# Editing a minibinder against an ABM domain-containing protein

The target is an ABM domain-containing protein from an Acidimicrobiaceae bacterium: MIVLAGNITFDPERSDDMLAAVATVVEATRAEEGCLEYVIAADPLIAGQLNLFERWESDEHLGAHQKADHSRIFQRALGDCGMSGVSIERYDGASVTKLL

The starting design is a 93-residue minibinder: GLSPEEEEAIAEFKAAAQKLLDVVKEAVEEDDDDAEEEIEELLDEFIELMKDLKEDYGESSKIREEMFIYKVRMLGLLDKYDDLMEKLFDAEF

Backbone model:
Amino acid sequence: MIVLAGNITFDPERSDDMLAAVATVVEATRAEEGCLEYVIAADPLIAGQLNLFERWESDEHLGAHQKADHSRIFQRALGDCGMSGVSIERYDGASVTKLL
Amino acid sequence: GLSPEEEEAIAEFKAAAQKLLDVVKEAVEEDDDDAEEEIEELLDEFIELMKDLKEDYGESSKIREEMFIYKVRMLGLLDKYDDLMEKLFDAEF
Repeated sequence: MIVLAGNITFDPERSDDMLAAVATVVEATRAEEGCLEYVIAADPLIAGQLNLFERWESDEHLGAHQKADHSRIFQRALGDCGMSGVSIERYDGASVTKLL
Repeated sequence: GLSPEEEEAIAEFKAAAQKLLDVVKEAVEEDDDDAEEEIEELLDEFIELMKDLKEDYGESSKIREEMFIYKVRMLGLLDKYDDLMEKLFDAEF
């Protein structure tokens, strides 16, 4: 099980276009085999920041996702919307305890 | 922190990459009969610039961040050129 977490910054004047692209990629990605969790959301306080949280069953599933058409379309949308920063960390082998 | 050498390499990369992005954007907007051929030559230069940076500094997370940012900016300009977008996606850097 793989966890990805981080943030992306983009041109806040492009928020409507960016969030439309986010909705499209999230819908398509949640239908993928091996997608356990996929969240991209605007930060509630920082204009032009997206926060990301993803869980993948395996490296093979994550690799297939990264090559998928909807992922490539989203990368183009990031460029179009003035992406200016990205910070993503990968967590391997984490234990999961459901608290609520 | 980046070393002074890494900071200089990033600054040089950003200047060269931005110049290529600006010329590609102009070529896309003009849409001349030979626009795709012109853009492909510029894309080849961009890919070589990325490969050189990766070879010398690819272990730095800040370098990888800048490479990704400029890759997606270039992808955003290639909307009309599916074969050139595929070329950039398939490039190994």

The site runs along a helical stretch of the target, including Arg72, Gln75, Arg76 and Gly79, through Met83 in a loop, to a strand carrying Ser84, Gly85 and Val86. The binder meets it with its third and fourth helices and the loop between them. Helix 3 covers the strand and part of the helical stretch, while the loop and helix 4 face the two arginines.

Every structure and binding outcome here is a computed prediction, and none comes from an experiment. Each trial edits one binder residue and is compared with the parent sequence, the best design up to that point.

## Trial 1: Phe89Met

Phe89, in binder helix 4, rests against the target's Arg72 and Gln75. Replacing it with methionine leaves predicted binding about the same. Met89 touches the same residues, and the binder's Met85 gains contact with target Arg72. A long, flexible nonpolar chain can apparently stand in for the ring.

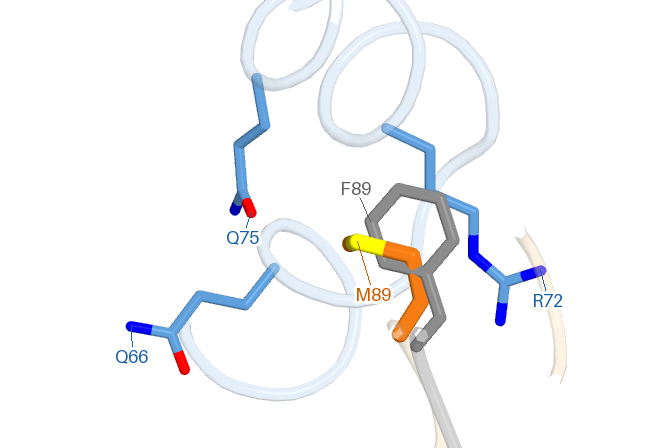
Phe89Met near target Gln66, Arg72 and Gln75, with the old side chain gray, the new one orange and target residues blue. The close-ups each come from a single predicted structure, whose polar contacts are dashed; some don't hold up in repeat predictions, and the text doesn't count them.

## Trial 2: Phe89Tyr

This edit adds a hydroxyl to the same ring, which lies on target Arg72 and Gln75. The calculation shows no real preference. Tyr89 stays against Arg72 and hydrogen-bonds to its backbone, but leaves Gln75. The gain and the loss may offset each other.

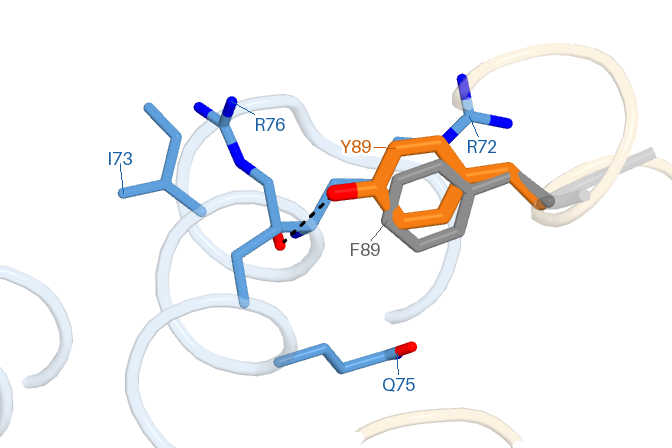
Phe89Tyr with target Arg72, Ile73, Gln75 and Arg76.

## Trial 3: Phe68Ile

In binder helix 3, Phe68 contacts the target's Met83 and Val86. With isoleucine there, predicted binding hardly changes. The smaller side chain keeps Val86 and gives up Met83, which suggests that this nonpolar patch does not require an aromatic ring.

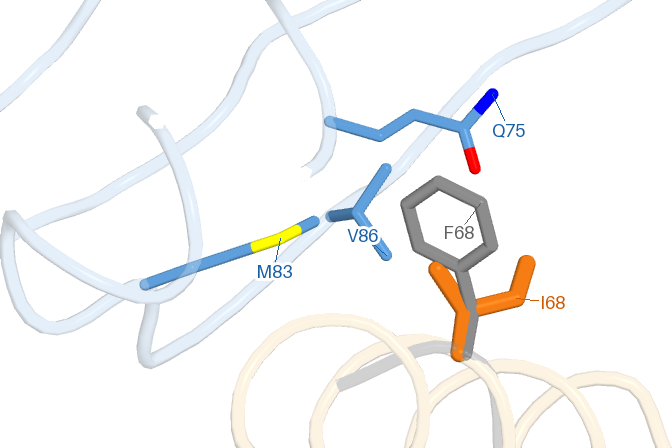
Phe68Ile with target Gln75, Met83 and Val86.

## Trial 4: Val72Leu

The binder's Val72, in helix 3, sits against target Gln75, Gly79 and Met83. Lengthening it to leucine is predicted to impair binding. The variant cannot be placed reliably on the target, so its contacts are unknown. Glycine has no side chain and lets a neighboring helix come close, so leucine may simply be too large here.

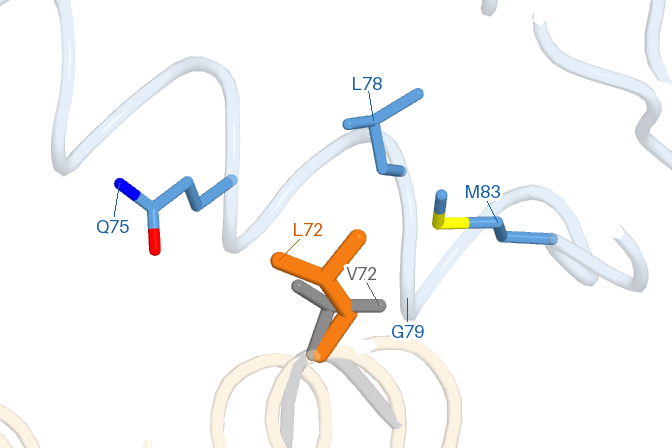
Val72Leu laid onto the parent's pose, with target Gln75, Leu78, Gly79 and Met83.

## Trial 5: Arg73Val

Arg73, next along binder helix 3, only grazes the target's Gly79, Met83 and Ser84. Valine in its place is disfavored by the calculation, and again no dependable binding arrangement emerges. Such faint original contacts do not explain the loss. Arginine might offer useful reach, or support the helix better than a β-branched valine.

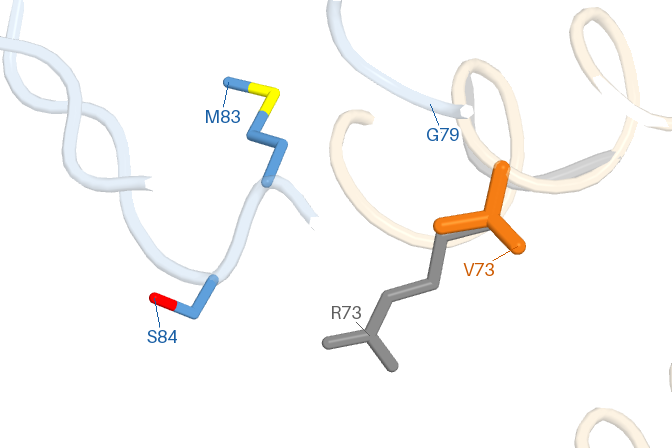
Arg73Val superimposed on the parent's pose, with target Gly79, Met83 and Ser84.

## Trial 6: Glu86Tyr

Glu86, in binder helix 4, forms a salt bridge with target Arg72. The change to tyrosine is neutral in the calculation. Tyr86 lies against the arginine instead, while binder Phe68 gains contact with target Gln75 and binder Ile69 with target Met83. Either the salt bridge contributes little or the new packing makes up for it.

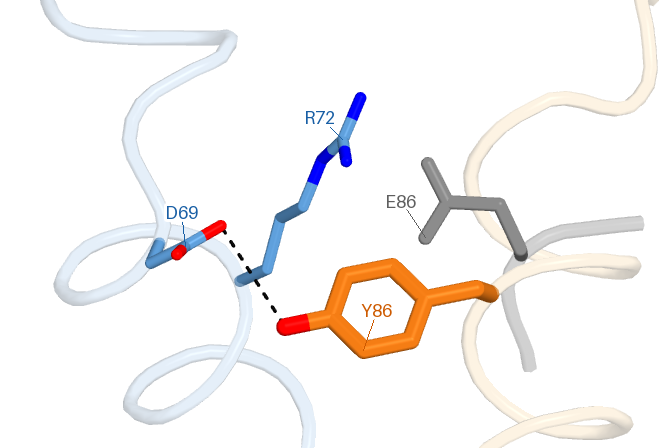
Glu86Tyr with target Asp69 and Arg72.

## Trial 7: Asp90Asn

The binder's Asp90, also in helix 4, pairs with target Arg72 as well. Asparagine keeps its shape without its charge, and predicted binding stays level. Asn90 merely brushes the arginine. Binder Phe68 trades target Val86 for Gln75, and binder Phe89 reaches target Arg76. This salt bridge also looks dispensable.

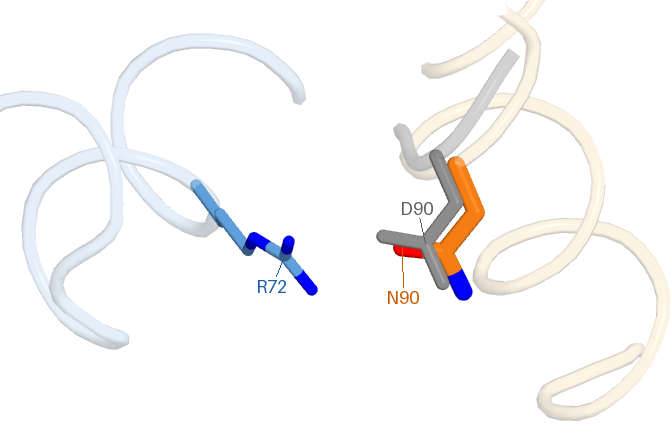
Asp90Asn beside target Arg72.

## Trial 8: Phe89Asn

Here the binder ring that covers target Arg72 and Gln75 becomes a short amide. The calculation disfavors the edit. Asn89 touches only Arg72, and binder Val72 loses target Gly79. Since tyrosine also gives up Gln75 without penalty, the likelier problem is that asparagine offers too little nonpolar surface and reach.

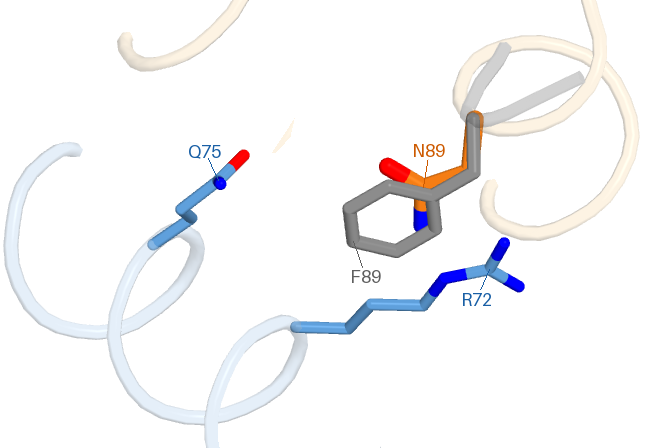
Phe89Asn with target Arg72 and Gln75.

## Trial 9: Leu75Met

Leu75, in binder helix 3, touches the target's Arg76. Methionine at this position is predicted to improve binding greatly, and the variant becomes the parent sequence.

Met75 lies against target Arg72 and Gln75 instead. Further contacts appear from binder Phe68 to target Gln75, binder Asp79 to target Arg76, and binder Met85 to target Arg72, although binder Asp90 loses its salt bridge. Arginine and glutamine have hydrocarbon stems beneath their polar tips, and an unbranched methionine probably fits along them better than leucine does.

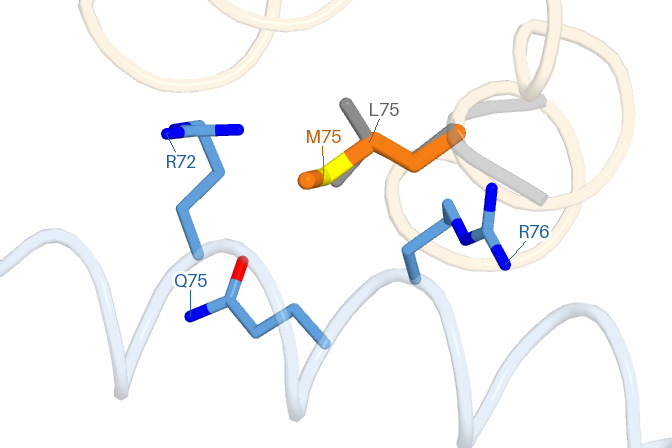
Leu75Met with target Arg72, Gln75 and Arg76.

## Trial 10: Glu86Lys

In the new parent, binder Glu86 both leans on target Arg72 and forms a salt bridge with it. Lysine reverses the charge. The calculation favors this edit, which is carried forward with Met75.

Lys86 still touches Arg72, putting like charges close together, but the binder's Asp82 now forms a salt bridge with that arginine. Lysine may let Arg72 settle with a better-placed partner while its own stem maintains the packing. Removing the acid does not seem sufficient, since tyrosine made no difference in the starting design.

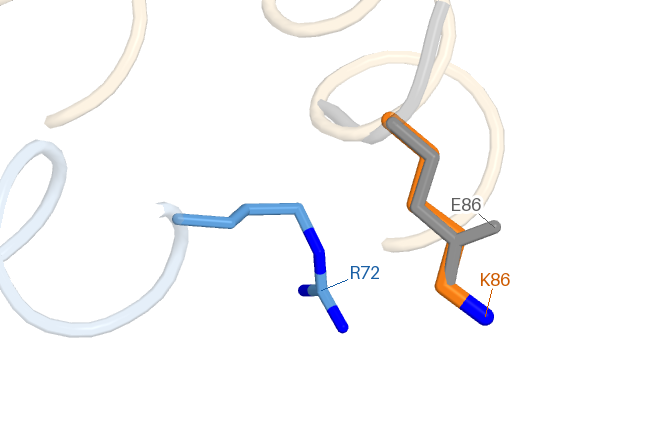
Glu86Lys beside target Arg72.

## Trial 11: Phe89Val

Binder Phe89 now spans the target's Lys67, Ser71, Arg72 and Gln75. Shrinking it to valine is predicted to impair binding severely. Val89 retains only Arg72, and that arginine loses both its salt bridge to binder Asp82 and its contact with binder Lys86. A hydrogen bond from binder Glu65 to the target's Val86 backbone does not compensate. Valine is nonpolar, but probably too short for this surface.

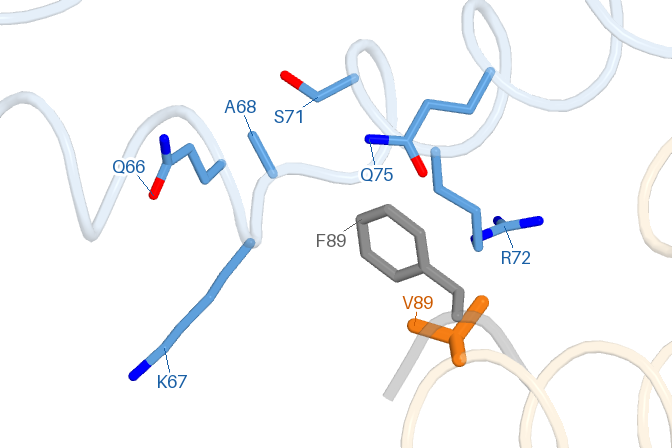
Phe89Val with target Gln66, Lys67, Ala68, Ser71, Arg72 and Gln75.

## Trial 12: Met75Glu

The binder's Met75, lying along target Arg72 and Gln75, is exchanged for glutamate. This is strongly disfavored by the calculation. Glu75 touches and hydrogen-bonds to target Gln75 but makes no salt bridge with either arginine. Binder Phe68 gains target Val86, and binder Val72 shifts from target Gly79 to Leu78. A carboxylate is costly to strip of water, and the hydrogen bond probably cannot repay that cost.

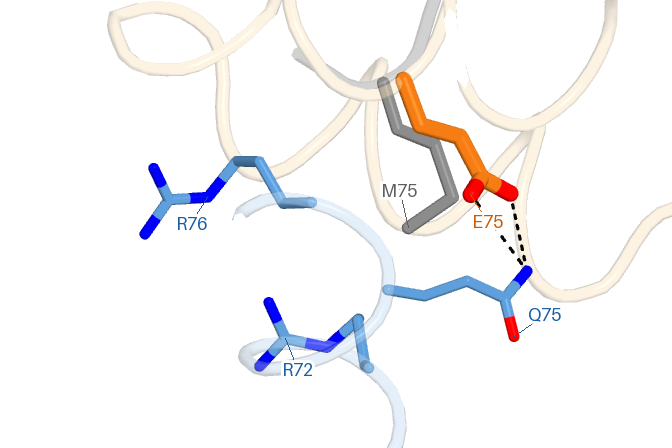
Met75Glu with target Arg72, Gln75 and Arg76.

## Trial 13: Met75Gln

Glutamine is uncharged and about as long as the binder methionine it replaces against target Arg72 and Gln75. Predicted binding falls sharply. The new amide hydrogen-bonds to the target's Gln75, the methionine's packing is lost, and binder Phe68 and Val72 shift as they do with glutamate. Together, these trials suggest that polarity is the problem, with or without charge.

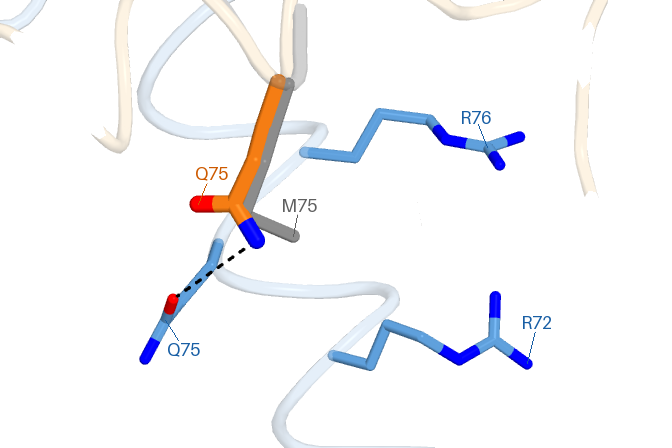
Met75Gln with target Arg72, Gln75 and Arg76.

## Trial 14: Phe89Leu

Leucine takes the place of the binder ring that reaches target Lys67, Ser71, Arg72 and Gln75. The calculation disfavors it by a wide margin. Leu89 contacts only Arg72, which in turn loses binder Met75 and the salt bridge to binder Asp82. Short or branched chains seem unable to cover this surface. Methionine and tyrosine, tolerated in the starting design, both reach farther.

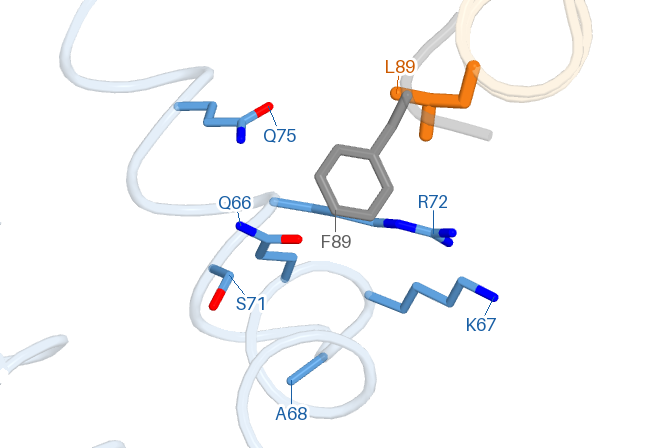
Phe89Leu with target Gln66, Lys67, Ala68, Ser71, Arg72 and Gln75.

## Trial 15: Met75Leu

This edit returns binder Met75, in contact with target Arg72 and Gln75, to leucine, now with Lys86 present in the binder. It is predicted to impair binding, though less than the polar replacements. Leu75 touches target Gln75 but misses Arg72, while binder Phe68 gains target Val86. Nonpolar character appears to help, with methionine's reach adding to it.

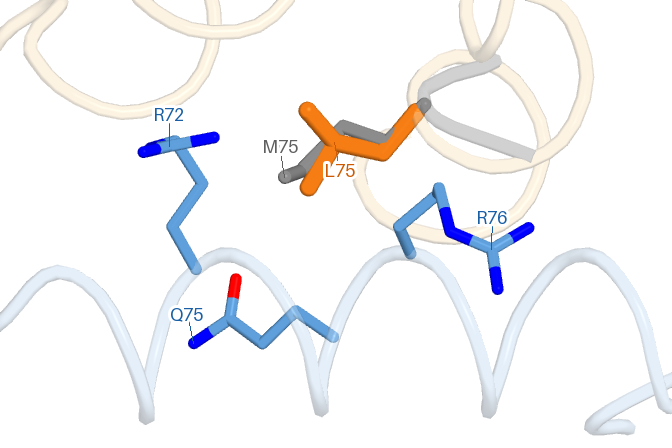
Met75Leu with target Arg72, Gln75 and Arg76.

## Trial 16: Val72Leu

Binder Val72 still sits against target Gln75, Gly79 and Met83, and leucine is tried on the current parent. The predicted loss of binding is large. As before, the model finds no trustworthy placement for the variant. The same result in two backgrounds supports the inference that space here is tight.

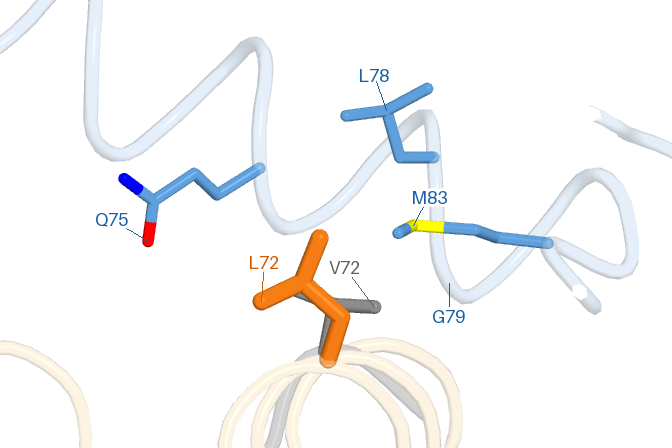
Val72Leu overlaid on the parent's pose, with target Gln75, Leu78, Gly79 and Met83.

## Trial 17: Met85Glu

Met85, in binder helix 4, rests against the target's Arg76. Changing it to glutamate is predicted to improve binding, and the edit is kept.

Glu85 contacts both target Arg72 and Arg76 and forms salt bridges with them. Binder Asp82 adds a bridge to Arg76, binder Glu65 hydrogen-bonds to the target's Val86 backbone, and binder Lys86 no longer holds its charge close to Arg72. Unlike glutamate at binder position 75, this one finds positive partners, which likely explains the gain.

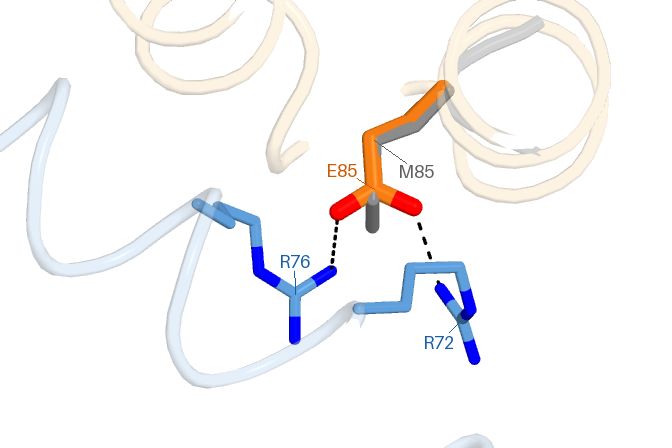
Met85Glu with target Arg72 and Arg76.

## The final design

The best design carries Leu75Met, Met85Glu and Glu86Lys. The calculation favors it greatly over the start and models its interface with confidence.

Its sequence is: GLSPEEEEAIAEFKAAAQKLLDVVKEAVEEDDDDAEEEIEELLDEFIELMKDLKEDYGESSKIREEMFIYKVRMMGLLDKYDDLEKKLFDAEF

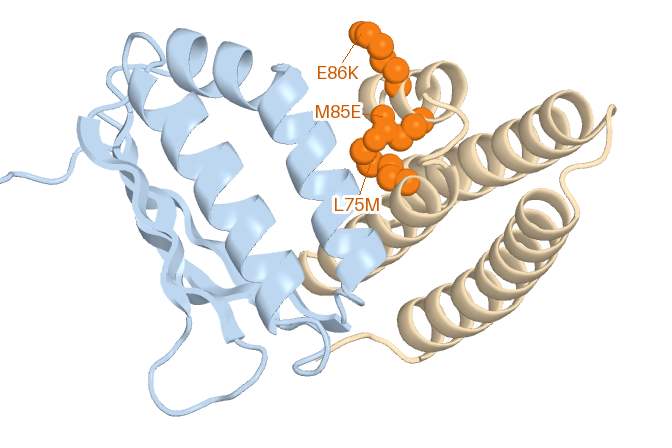
The whole final complex, with the target pale blue, the binder pale orange and the side chains that differ from the start shown as orange spheres.

## What this target wants from a binder

The predictions favor nonpolar cover for the stems of target Arg72 and Gln75. Methionine does this best among the residues tried at binder position 75, where leucine is poorer and glutamate and glutamine much poorer. Binder position 89 calls for a long or aromatic side chain, with phenylalanine the one retained. Asparagine, valine and leucine are disfavored there.

Near target Gly79 and Met83, the predictions favor keeping the compact binder Val72 over leucine. They also favor keeping binder Arg73, which hydrogen-bonds to the target's Met83 backbone in the final model. Binder Phe68 tolerates isoleucine in the starting design. Binder Glu65 and Ile69 hold the target's strand but are untested.

Around the charged tips of target Arg72 and Arg76, the placement of acids seems to matter more than their number. Binder Asp82 and Glu85 bridge both arginines and Asp79 pairs with Arg76, although only Glu85 is tested directly. The acid at binder position 90 appears optional, and lysine is favored over glutamate at position 86. Overall, the predictions favor acids that reach the arginine tips, and disfavor trading the nonpolar packing beneath them for polar contacts.